Engineer: What is the target?

Analyst: A Death-on-curing family protein from Bacillota, possibly just one domain of it.

Engineer: The target sequence is: MTRYLTPEEIIAINLQVIREFSPNEQAGVRAPELLDSALNRPRQSVFGQDAYPTIYDKAAALFESLVQNHPFHNANKRTAFLALLQFLSYNGYTFMMEPKQAEDFVVDVVNHKYAFEEIVGALRRHAGRR

The starting nanobody, numbered sequentially rather than by an antibody scheme, is: QVQLQESGGGLVQAGGSLRLSCAASAALFSTSHMGWYRQAPGKERAAAAAATTGGRTLAADSVKGRFTISRDNAKNTVYLQMNSLKPEDTAVYYCAAERVRNPGEIYWGQGTQVTVSS

Co-folded model of the target and the binder:
């Protein structure tokens, strides 16, 4: 059974990130519809089939949507990355990537440098079952 | 009213290619996952390929590597490129639209015949 993040959990991540790394920036949701869209994307069905059947597919869908939808006032990239890690952890996976490599990965996804399937591939290479 | 219109079916020899098109109303297209189903003689209608509103594509195992679905959002049109066709691909092909907000609410086209001769 897949454990999904709740809106409350992702908002808590954003507040924590702002408090810790950029306390003078406005925290919280800028666009509730875009947050809702990102959180529900991993759950989508397509003609009765799971559109994102693996944990890697679901994690990639969540991460890409959070990064690209910009649902928060600030700290969208850090929030999206920590949400990715939390989603993987809830579902029995550990993500391991060198910090600089992780920063470049996030920036490249923001800049549309990866097709969706390439994001999935990166997660398969860097996330393993615990 | 007709909200989905298929075109591009016909007779083709084995090994050949066809491209099916399905034009949809803008309202239906922008709010729906798009797909192609097929019904071979004596068989139940079965999914062949699907494309989410977000651009993810899915294909049945029997057609993977041979059929490619694509959507052109500017033209409200979905395509099925069918390559390396086999006689067993002979079927009526239906365009389908499933509303994202109403899973299970599916609109169907009238179908287009594809016949693959040996």
């Amino acid at each position: 059974m897949t454990r999904y993040l709740t809106p409350e959990e992702i908002i808590a991540i954003n507040l924590q990130v702002i408090r810790e790394f950029s306390p003078n920036e406005q925290a919280g949701v800028r666009a509730p519809e875009l947050l809702d869209s990102a959180l529900n994307r991993p759950r989508q069905s397509v003609f009765g089939q799971d559109a994102y059947p693996t944990i890697y597919d679901k994690a990639a869908a969540l991460f890409e949507s959070l990064v690209q939808n910009h649902p928060f006032h600030n700290a969208n990239k850090r929030t999206a990355f920590l949400a990715l890690l939390q989603f993987l952890s809830y579902n029995g996976y550990t993500f391991m990537m060198e910090p600089k490599q992780a920063e470049d990965f996030v920036v490249d996804v923001v800049n549309h440098k990866y097709a969706f399937e390439e994001i999935v591939g990166a997660l398969r290479r860097h996330a393993g079952r615990r | 009213q007709v909200q989905l219109q298929e075109s591009g079916g016909g007779l083709v020899q084995a090994g050949g290619s066809l491209r099916l098109s399905c034009a949809a109303s803008a309202a239906l297209f922008s709010t729906s996952h798009m797909g192609w189903y097929r019904q071979a003689p004596g068989k139940e209608r079965a999914a062949a390929a699907a494309a989410t509103t977000g651009g993810r594509t899915l294909a049945a195992d029997s057609v993977k590597g041979r059929f490619t679905i694509s959507r052109d959002n500017a033209k409200n049109t979905v395509y099925l490129q069918m390559n390396s066709l086999k006689p067993e691909d002979t079927a009526v092909y239906y365009c389908a639209a499933e509303r994202v907000r109403n899973p299970g609410e599916i609109y169907w086209g009238q179908g287009t015949q594809v016949t693959v001769s040996s």

Where is the site?

Analyst: It spans the target's helical D36, N40, R41, R43, F116 and E117, and loop residues Q44 to F47, A51 and Y52. All structures and outcomes here are computed predictions, untested by experiment.

Engineer: How do G to D at position 54 and L to F at position 58, in the binder's CDR2, look for binding?

Analyst: Promising: predicted binding improves greatly, making this the incumbent. The start has no reliable pose. Now D54 forms a salt bridge with target R41 and hydrogen-bonds to target Y52, while F58 rests against target V46 and A51. Both pairings suit the chemistry, but their contributions can't be separated.

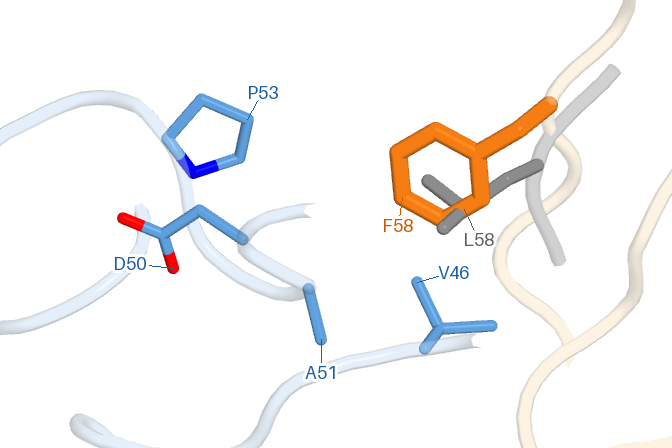
L to F at position 58 near target V46 and A51, with the old side chain gray, the new orange and the target blue. These views use one predicted model apiece and draw its polar contacts as dashes; the text counts only contacts that most of the models share.

Engineer: If we make H to Y at position 33, in CDR1, do we lose affinity?

Analyst: Yes, predicted affinity falls sharply. H33 hydrogen-bonds to the target's Q44 and S45 backbone and touches its V46. With tyrosine the pose becomes uncertain, perhaps because the larger ring crowds that loop.

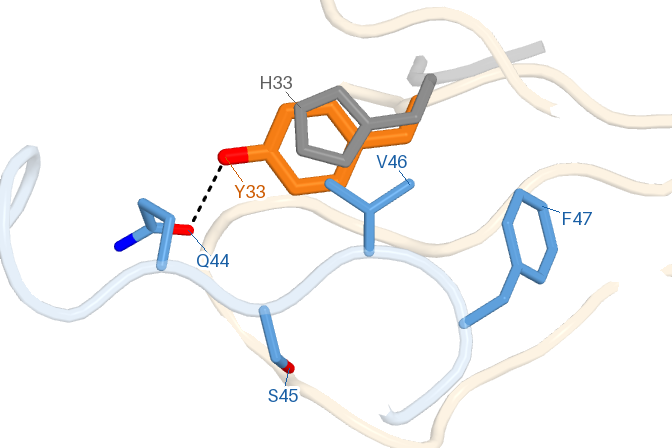
H to Y at position 33, beside target Q44 to F47.

Engineer: Would H to V at position 33 and I to E at position 106, in CDR3, be worth keeping?

Analyst: Yes, modelled binding improves, and both enter the incumbent. V33 trades histidine's hydrogen bonds for packing against target Q44. I106 touches target F47, whereas E106 has no lasting partner. The pose shifts: binder T52 moves from target V46 to Q44, T53's backbone hydrogen-bonds to Q44, and binder A47 replaces A96 against target F47. Binder R56 loses its salt bridge to target D57. The gain may reflect this whole rearrangement.

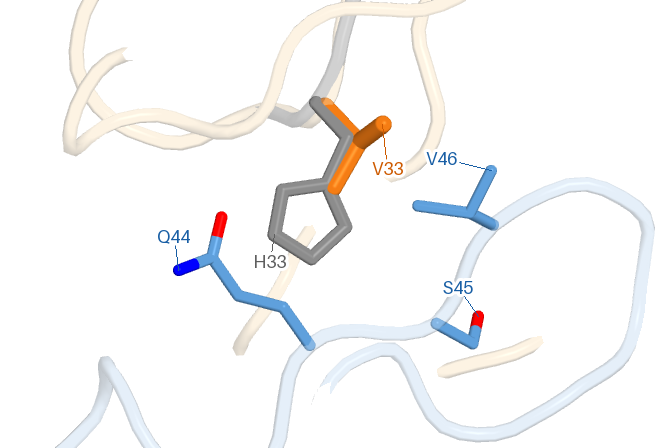
H to V at position 33 near target Q44 to V46, with the old binder overlaid on the new pose.

Engineer: How do D to E at position 54 and R to K at position 56 look?

Analyst: Poor; predicted binding deteriorates. E54 keeps the salt bridge to target R41 and the hydrogen bond to Q44, but loses the one to Y52. R56 lies against that tyrosine, while K56 instead bonds to the target's A51 backbone. The charges are unchanged, so reach and shape probably matter.

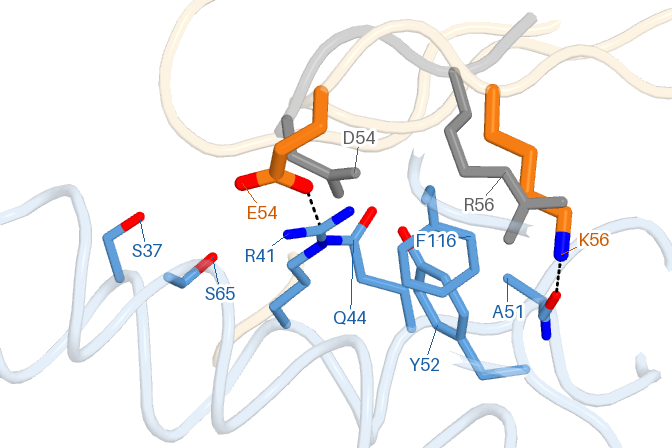
D to E at position 54 and R to K at position 56, near target R41, Q44, A51 and Y52.

Engineer: Do we lose affinity with T to I at position 52 and R to Y at position 101?

Analyst: Yes, the computed loss is large. Binder T52 sits against target Q44, and R101 only grazes target D36 and N40. No dependable pose remains. Isoleucine may be too bulky beside Q44, but either edit could be responsible.

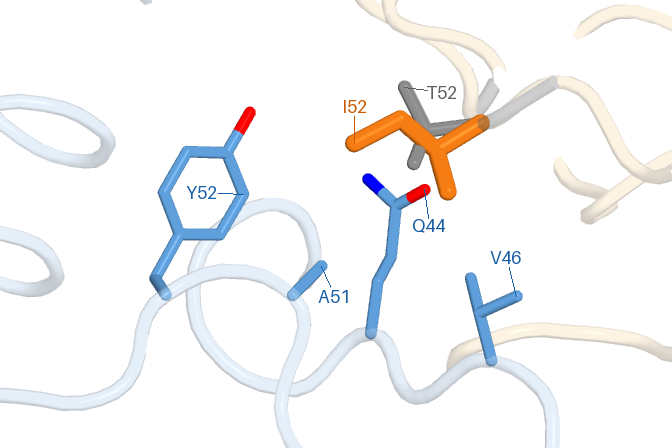
T to I at position 52, near target Q44, V46, A51 and Y52.

Engineer: Would A to I at position 50 and R to Y at position 56 be worth adopting?

Analyst: No, predicted binding declines steeply. Binder A50 meets target F47, and R56 meets target Y52; the variant has no convincing placement. Crowding at F47 and loss of arginine's charge are both plausible causes.

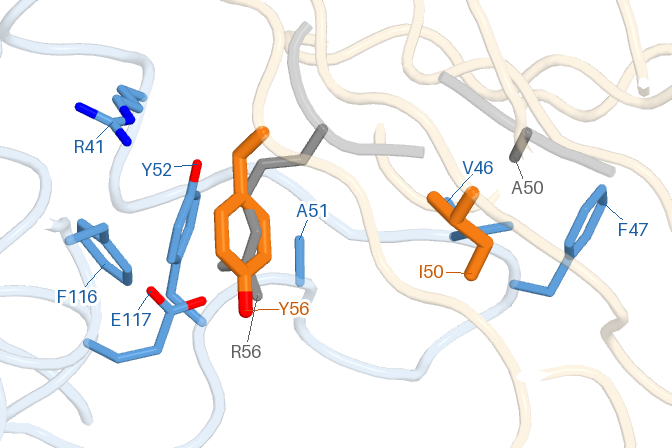
A to I at position 50 and R to Y at position 56, near target F47, Y52 and E117.

Engineer: How do V to A at position 33 and D to A at position 54 look?

Analyst: Very poor in the prediction, with no trustworthy pose. Alanine offers target Q44 less surface than V33, and cannot reproduce D54's bonds to target R41, Q44 and Y52. Either loss could matter.

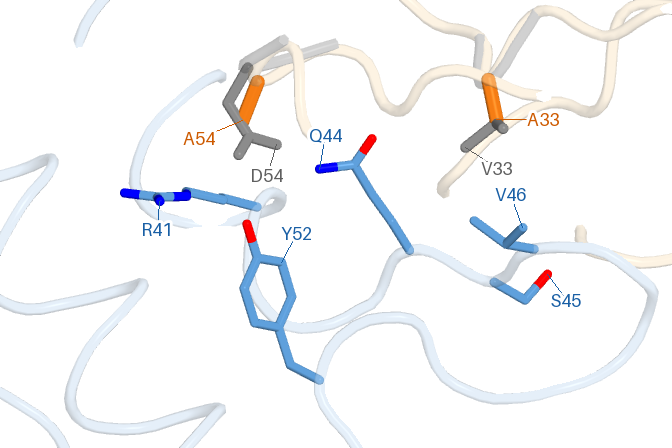
V to A at position 33 and D to A at position 54, overlaid on the earlier pose near target R41, Q44 and Y52.

Engineer: If we make V to H at position 33 and F to L at position 58, does affinity drop?

Analyst: Yes, modelled affinity drops heavily. V33's packing on target Q44 and F58's on target V46 and A51 give way to an unresolved pose. An earlier incumbent accommodates H33, which casts suspicion on leucine, although that design also has I106.

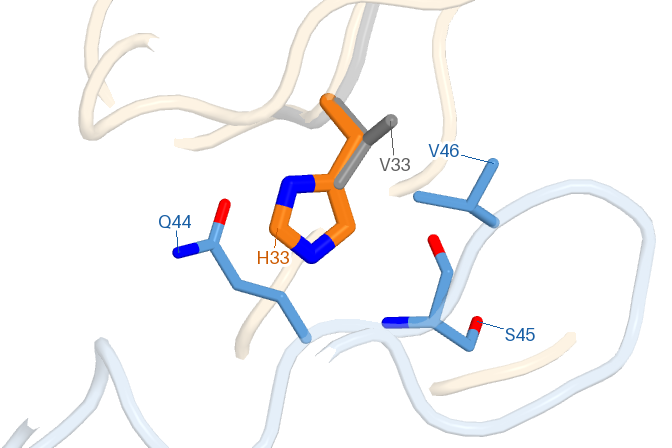
V to H at position 33, overlaid on the earlier pose near target Q44 to V46.

Engineer: Are A to I at position 50 and T to H at position 52 worth keeping?

Analyst: No, expected binding is far weaker. The small binder residues fit against target F47 and Q44 respectively, and enlarging both leaves no reliable pose. Space seems tight, though neither edit is isolated.

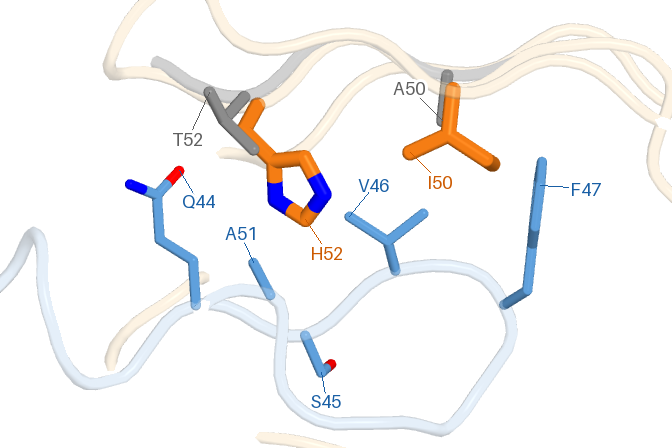
A to I at position 50 and T to H at position 52, overlaid on the earlier pose near target Q44 and F47.

Engineer: How does V to Y at position 33 look?

Analyst: Poor; predicted binding deteriorates severely. Valine nestles against target Q44, while tyrosine again leaves the placement uncertain. That suggests room for histidine or valine here, but not a larger ring.

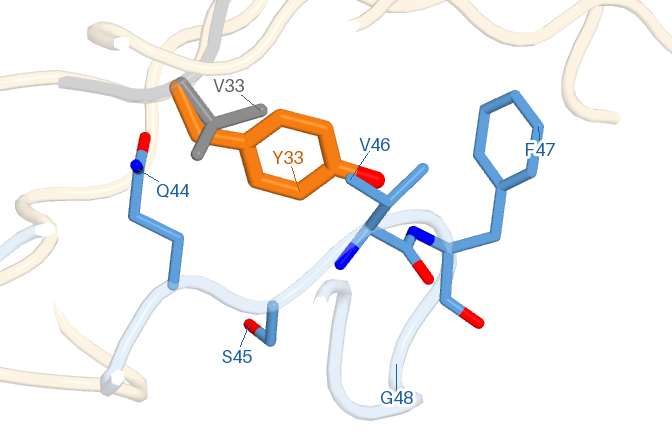
V to Y at position 33, overlaid on the earlier pose near target Q44 to G48.

Engineer: Do D to N at position 54 and F to I at position 58 cost us affinity?

Analyst: Yes, a great deal in the model, and no pose is dependable. Asparagine lacks aspartate's charge for target R41, and isoleucine lacks the ring that covers target V46 and A51. The blame can't be divided.

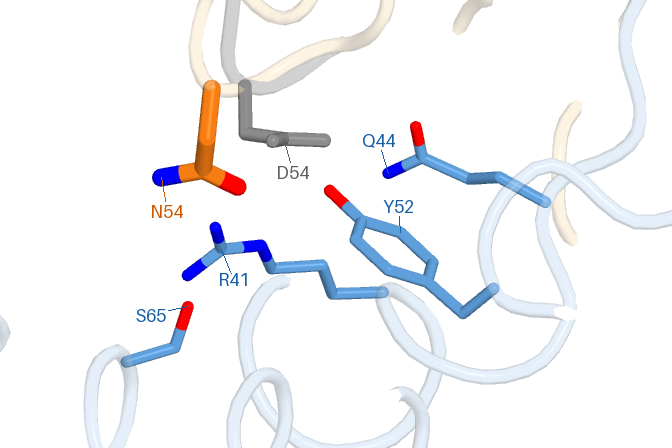
D to N at position 54, near target R41, Q44 and Y52.

Engineer: If V to A at position 100, in CDR3, were adopted, would it be worth keeping?

Analyst: Yes, predicted binding improves greatly, giving a new incumbent. V100 touches target N40 and Q44; alanine keeps only Q44. Meanwhile binder F58 gains contact with target F47, and P103 with target S45. The smaller side chain may let the surrounding loops settle better.

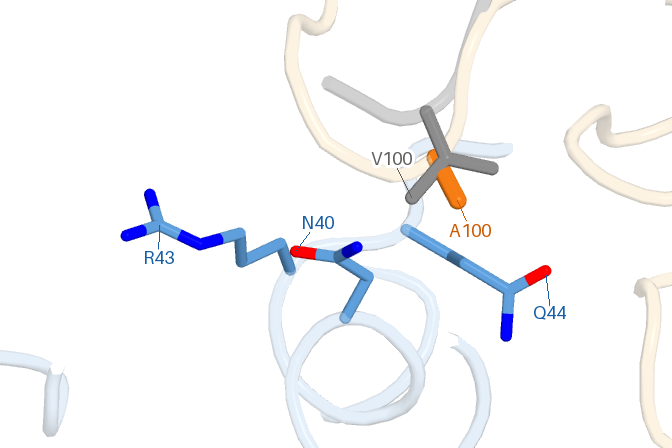
V to A at position 100, near target N40, R43 and Q44.

Engineer: How does D to R at position 54 look?

Analyst: Poor; computed binding is much weaker. Aspartate's salt bridge to target R41 becomes an encounter between positive charges. Arginine finds a salt bridge to target E64 and hydrogen bonds to S65, Q68 and N69, but binder T52 and T53 lose contacts with target Q44, and binder Y37 leaves target F47. New bonds here and elsewhere apparently don't compensate.

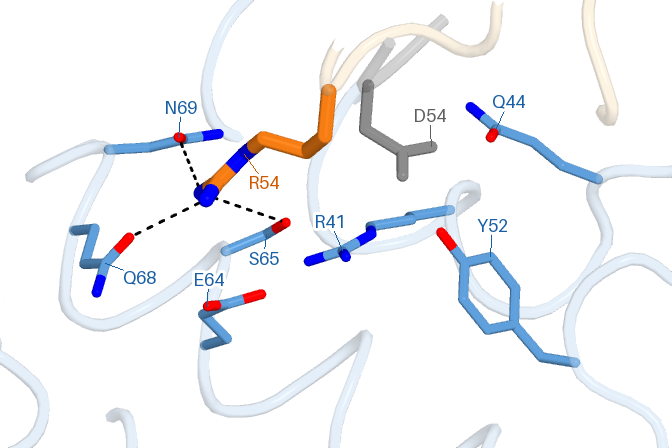
D to R at position 54, near target R41, E64, S65, Q68 and N69.

Engineer: If we make R to P at position 56 and A to V at position 100, do we lose affinity?

Analyst: Yes, predicted affinity plunges, and the pose is unclear. In the incumbent, A100 touches target Q44, while R56 lies against target Y52 and forms a salt bridge with E117. The previous incumbent holds its pose with V100 and otherwise differs from this design only at 56. That implicates proline, which removes the charge and constrains the backbone.

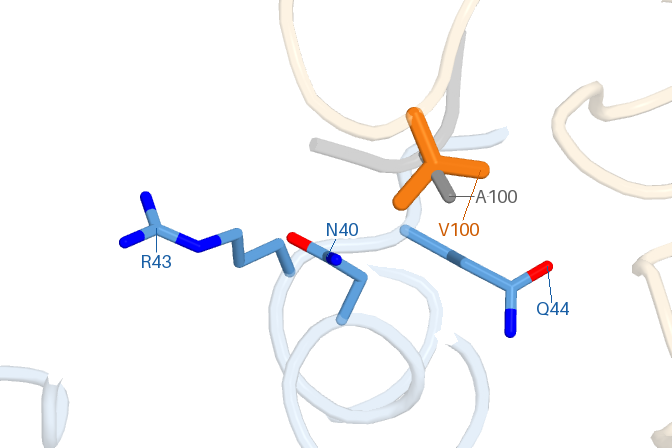
A to V at position 100, near target N40, R43 and Q44.

Engineer: Would T to N at position 31, in CDR1, and F to V at position 58 be worth keeping?

Analyst: No, modelled binding declines. T31 just brushes target D36, and N31 has no persistent contact. V58 still touches target V46 and F47, as phenylalanine does. It may cover them less well, but the contacts alone don't explain the decline.

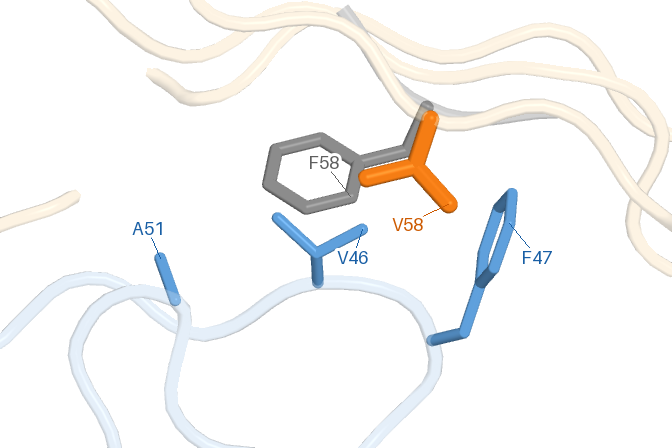
F to V at position 58, near target V46, F47 and A51.

Engineer: Which design is best overall?

Analyst: The one carrying V33, D54, F58, A100 and E106. It has a confidently modelled interface and far better predicted binding than the start. Its sequence is: QVQLQESGGGLVQAGGSLRLSCAASAALFSTSVMGWYRQAPGKERAAAAAATTDGRTFAADSVKGRFTISRDNAKNTVYLQMNSLKPEDTAVYYCAAERARNPGEEYWGQGTQVTVSS

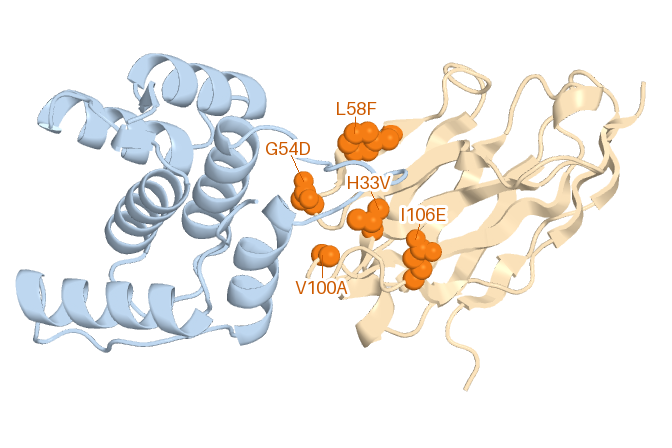
The final complex, with the target pale blue, the binder pale orange and side chains that differ from the start as orange spheres.

Engineer: What does this target want from a binder?

Analyst: The predictions favor compact side chains around target Q44: binder V33, T52, T53 and A100. Target V46 and F47 suit hydrophobic cover from binder F58, with Y37, A47 and A50 also meeting F47. A short acid at binder position 54 complements target R41 and hydrogen-bonds to Q44 and Y52, while arginine at 56 reaches target Y52 and E117. Binder R101 and P103 add contacts with target N40 and S45.

The clearest things to avoid are tyrosine at 33, arginine at 54, proline at 56 and valine in place of alanine at 100. The predictions also lean against enlarging 50 or 52, neutralizing 54 or shrinking 58, though that evidence comes only from paired edits.